# Mutating a minibinder against CheR

The target is the chemotaxis protein CheR from Gammaproteobacteria.

Target sequence: MAEAIAALDDQQAWVDLLFTRFKIEVAQDRQPALFRALDAYATSLNETAESLLLRATRRQLPQACWAQIIHLATNHETRFYRNPPVIELIASLAKEFPRPRILSVGCSTGEEPYSMAVELCRQEFPNFHIHGTDVSEPCIETAMAGLYKANESIPDRYAPRIDGGRTMRFVSWLKDFVTFEQHNILGERPINFASPNIIVTQHMLIYYRARTRSRILDTLSCLLADGGYLITASAEEAQWKADGFERLNCLPATVFRKKP

Starting binder: MSESERLYQALLEFAREKAGDPSEENQDEVDRRFGEAMRRLLSSNAPEEEIDRIMKQFRKLLNELFDRFDRQDRRERRRRR

All structures and outcomes here come from a prediction model, and real binding may differ.

## Around target R157 and W173

What happens when the binder takes S43D in helix 2 and R75E in helix 3?

Prediction: Binding is stronger. S43 only grazes target R157, whereas the negatively charged D43 forms a salt bridge with it, although binder L42 loses its hydrogen bond to that arginine. Position 75 has no steady contact either way, so the bridge is the likelier cause, though untested alone. This candidate becomes the reference, carrying both mutations forward.

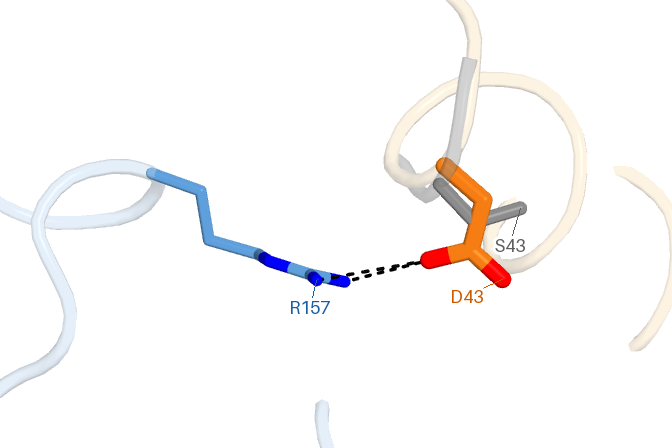
S43D beside target R157, with the old side chain gray, the new one orange and target residues blue. In every panel, a dashed line is a polar contact in that particular model; the text follows the consensus of the predictions, so the two can differ.

How does the reference respond to D52E and R59K, both in helix 3?

Prediction: A large loss. In the reference, D52 rests against target W173 and hydrogen-bonds to its backbone, while R59 bonds to the backbones of target F128 and D176 and lies against F177. Both charges survive, but reach and bonding geometry change. The candidate has no reliable placement, so its contacts cannot explain the loss.

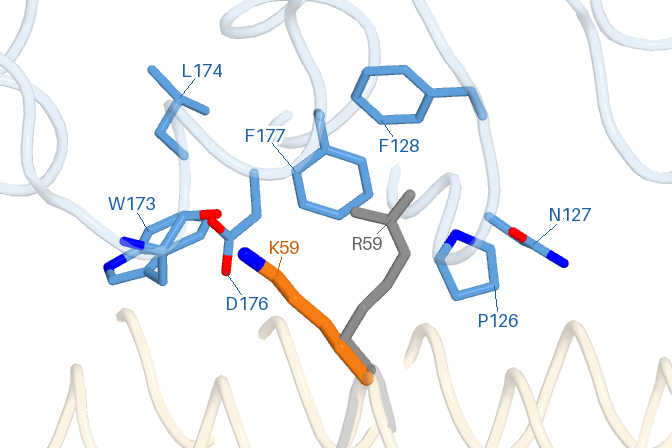
R59K, laid onto the reference pose, near target F128, D176 and F177.

What if D52E is paired with D70E, farther along helix 3?

Prediction: Binding is much weaker. Yet E52 keeps its contacts with target W173 and adds a hydrogen bond to S172, and E70 retains D70's salt bridge to target R99. Elsewhere, binder F66 gains contact with target P98 and binder L42 leaves target R157. These modest changes do not readily explain the result.

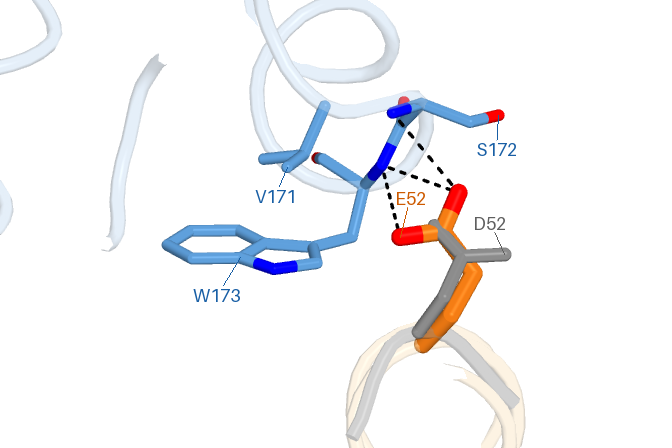
D52E with target V171, S172 and W173.

What follows from E36D in helix 2 with I51F in helix 3?

Prediction: The loss is large. Binder E36 only brushes target E124, as binder I51 does target W173. Aspartate favors helices less than glutamate, and phenylalanine needs more room than isoleucine, but with no dependable pose either explanation is a guess.

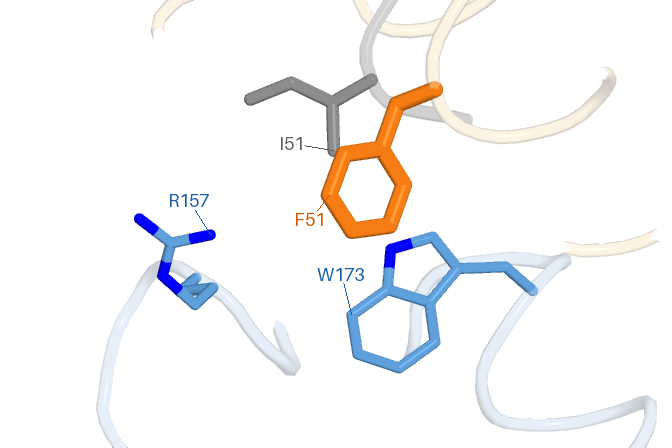
I51F near target R157 and W173.

## Around target E124 to N127 and the W173 helix

How do R39K in helix 2 and L62K in helix 3 fare?

Prediction: Much weaker binding. Binder R39 forms a salt bridge with target E124, and binder L62 nestles against target P126 and N127. Lysine could in principle keep the bridge, but at 62 it brings charge to a nonpolar contact. That may be costly, though the candidate's placement is too uncertain to tell.

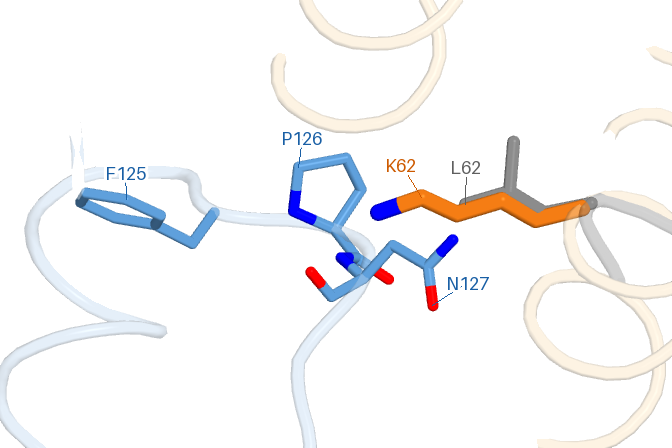
L62K, laid onto the reference pose, near target F125, P126 and N127.

What comes of D52M and K56Q, a turn apart in helix 3?

Prediction: Another large loss, with no trustworthy pose. Methionine cannot reproduce D52's side-chain hydrogen bonding at target W173. Glutamine removes the charge of K56, which hydrogen-bonds to target S172 and lies along W173. Disturbing these neighboring polar contacts together plausibly loosens the interface.

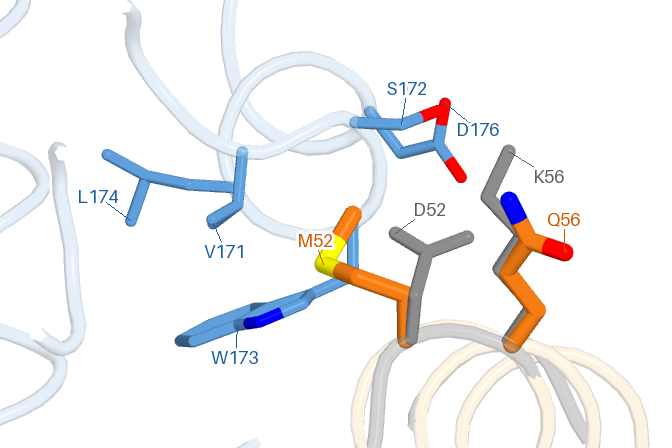
D52M and K56Q, laid onto the reference pose, near target S172, W173 and D176.

What is the effect of M55Q with N63R, also in helix 3?

Prediction: Binding is far weaker. Binder M55 leans on target W173, while binder N63 scarcely reaches target N127. The mutations make the first position polar and the second long and positive. No convincing arrangement emerges, leaving the cause unresolved.

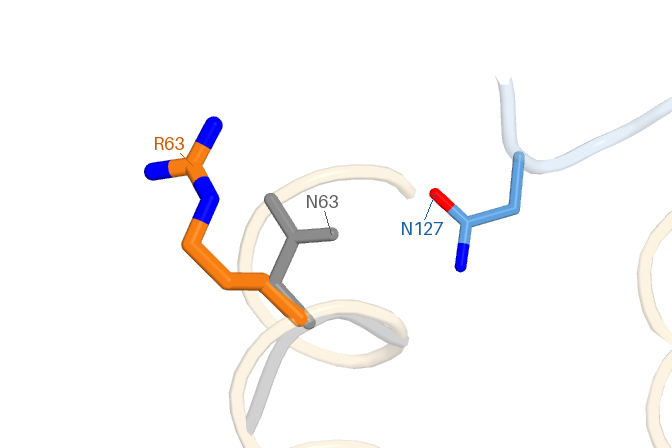
N63R, laid onto the reference pose, near target N127.

What if two helix 3 aspartates become amides, through D52N and D70N?

Prediction: A large loss results. The binder adopts a different pose, with N52 against target P126 instead of W173, and N70 lacking the R99 salt bridge or any steady contact. Since asparagine is about the size of aspartate, charge or hydrogen-bonding pattern probably matters at one or both positions.

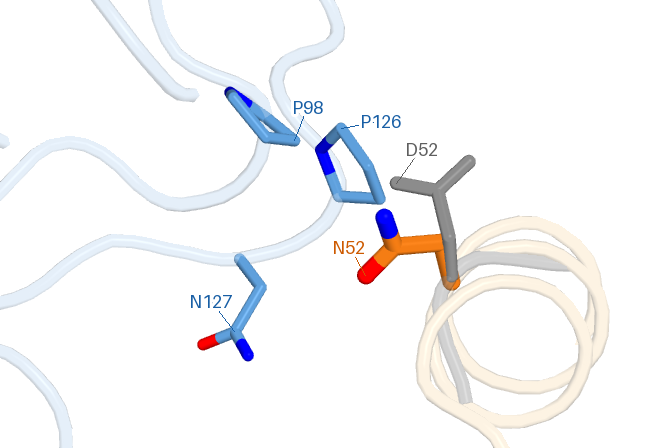
D52N with target P98, P126 and N127, the old binder laid onto the new pose.

How does the binder take R39Q in helix 2 with L62F in helix 3?

Prediction: It binds much more weakly. Neutral Q39 gives up the salt bridge and only skims target C121, E124 and R157. The larger F62 keeps target P126 and N127 and reaches R99, but the pose shifts and binder K56 leaves target S172 and W173. The missing bridge, the added bulk or both could be responsible.

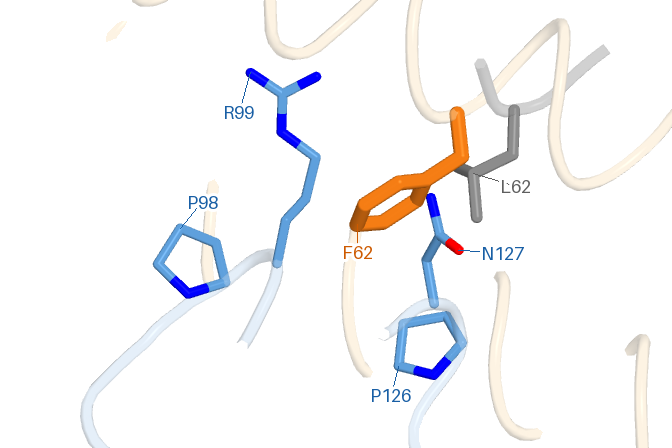
L62F with target P98, R99, P126 and N127.

## Around the target's P98 and P126 loops

What happens with D31N in helix 2 and R59K in helix 3?

Prediction: A large gain. D31 simply rests on target P126, whereas N31 hydrogen-bonds to target N127 and the P98 backbone and sits against F125. Unlike aspartate, an amide can donate hydrogen bonds, which probably suits these loops. K59 lacks the arginine's backbone bonds but lies against target D176 and F177. Binder Q27 and F66 also gain contact with target P98 and N127, respectively.

Neither mutation is isolated, but R59K evidently need not cause a loss, despite its earlier showing with D52E. Both carry forward in the new reference.

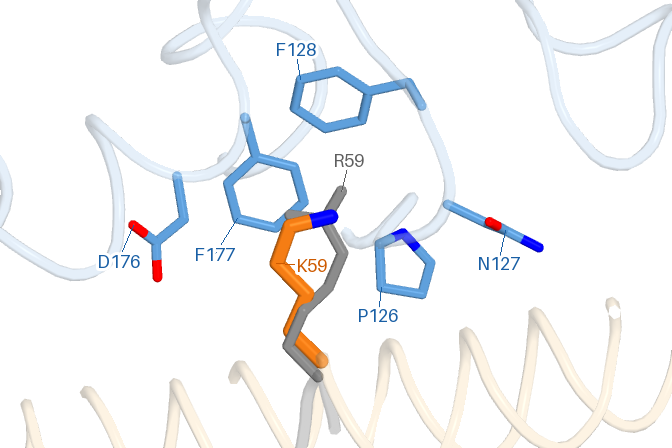
R59K among target P126, N127, F128, D176 and F177.

What do K59H and F66Q in helix 3 do to this reference?

Prediction: Binding is essentially unchanged. H59 contacts target D176 and F177 as lysine does. Binder F66 covers target P98, R99 and N127; Q66 lets go of P98, keeps R99 and hydrogen-bonds to N127. A polar bond may offset the lost ring. The reference stays.

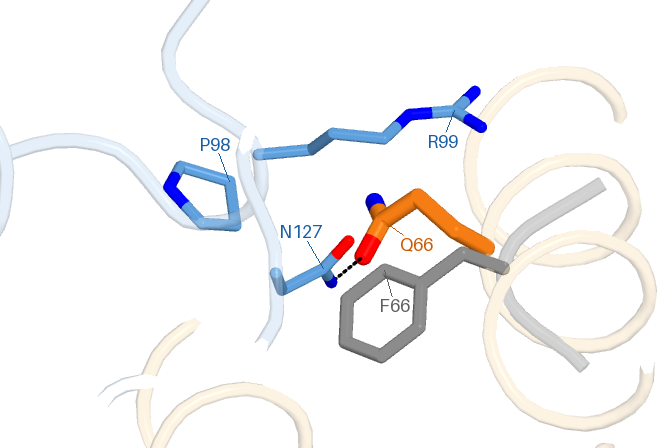
F66Q with target P98, R99 and N127.

How about N31S in helix 2 with D67E in helix 3?

Prediction: No clear gain or loss. The short S31 loses the asparagine's hydrogen bonds, while E67 preserves D67's salt bridge to target R99. Other contacts rearrange: binder F34 leaves target P126, for example, and binder M55 meets target F177. N31's bonds therefore seem dispensable here, which cautions against crediting them with the earlier gain. Neither mutation is kept.

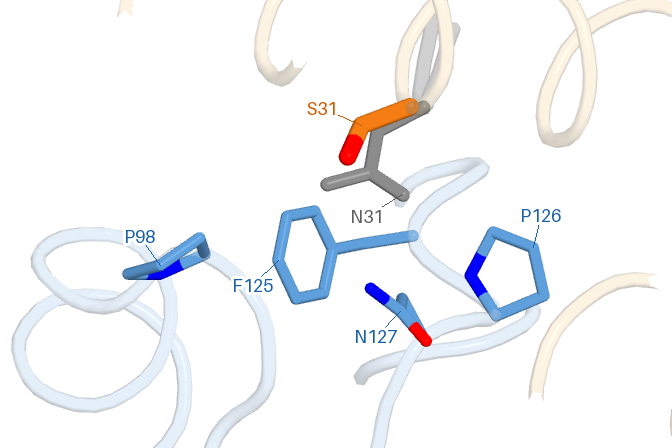
N31S near target P98, F125, P126 and N127.

## Between target C121 and W173

What results from M38F in helix 2 and M55Q in helix 3?

Prediction: Binding holds about level. Binder M38 touches target C121, E124 and P126; F38 exchanges E124 for W173, a reasonable partner for an aromatic ring. Q55 still lies against that tryptophan. M55Q is thus tolerated here, unlike with N63R, although the reference also differs. The candidate is not adopted.

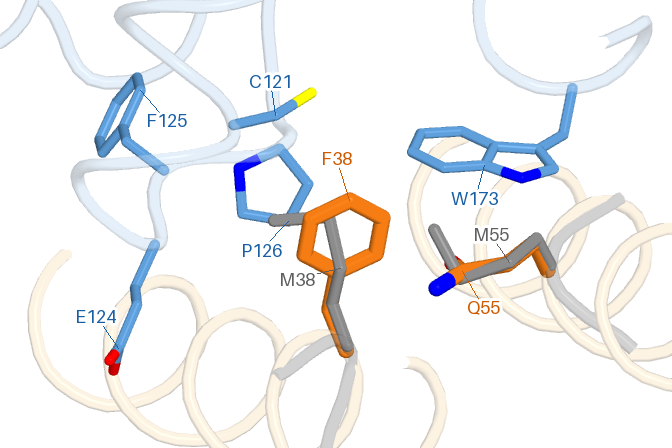
M38F and M55Q with target C121, E124, P126 and W173.

What is the outcome of R39G and L42F, both in helix 2?

Prediction: A large loss. Glycine removes the salt bridge to target E124 and may destabilize the helix. F42 contacts target R157 and W173 as leucine does, but the bridges from binder D43 to target R157 and binder K56 to target D176 disappear. The larger ring may disturb them, though the mutations cannot be separated. The reference stands.

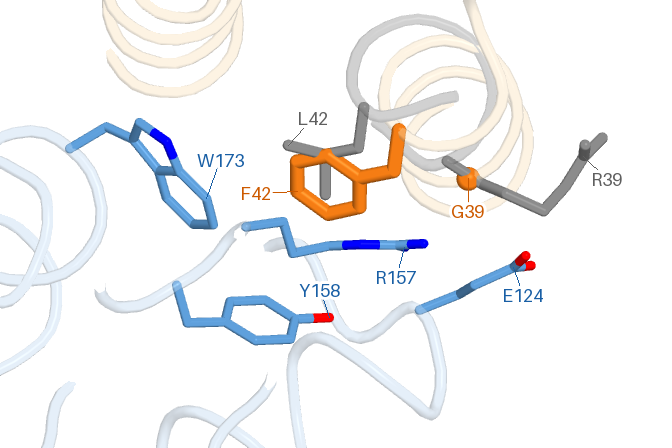
R39G and L42F with target E124, R157, Y158 and W173.

## What the predictions favor for CheR

The best design carries D31N, S43D, R59K and R75E. Its interface is confidently modelled, and its predicted binding is much stronger than the starting binder's.

Final binder: MSESERLYQALLEFAREKAGDPSEENQDEVNRRFGEAMRRLLDSNAPEEEIDRIMKQFKKLLNELFDRFDRQDREERRRRR

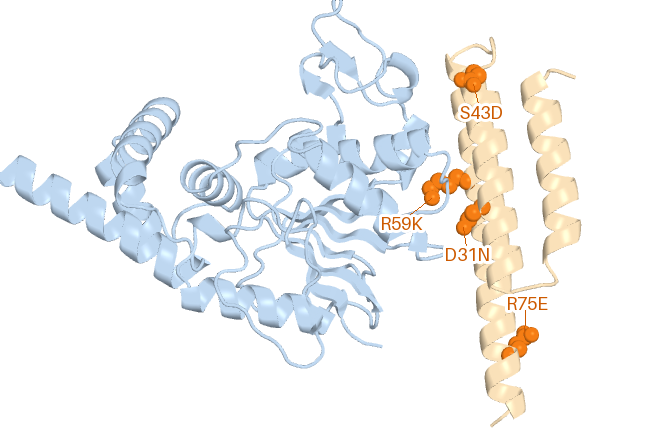
The final complex, with the target pale blue, the binder pale orange and side chains that differ from the start as orange spheres.

The predictions favor nonpolar contacts from binder helices 2 and 3, flanked by matched charges. Binder F34, M38 and L62 cover target P126, while binder L42 and M55 meet target W173. Binder R39 pairs with target E124, D43 with target R157, K56 with target D176, and D67 and D70 with target R99. Binder D52 hydrogen-bonds to the backbone of target W173.

A small neutral polar residue suits binder position 31, and lysine or histidine suits 59. Phenylalanine at 38 and glutamine at 55 or 66 are tolerated in the pairs tried.

The predictions argue against replacing binder R39, D52, L62 or D70, since every candidate that does so shows a large predicted loss, even with charge preserved. Added bulk at 42, 51 or 63 and glutamine at 56 also warrant caution. Because all mutations come in pairs, these warnings apply most firmly to the combinations tested.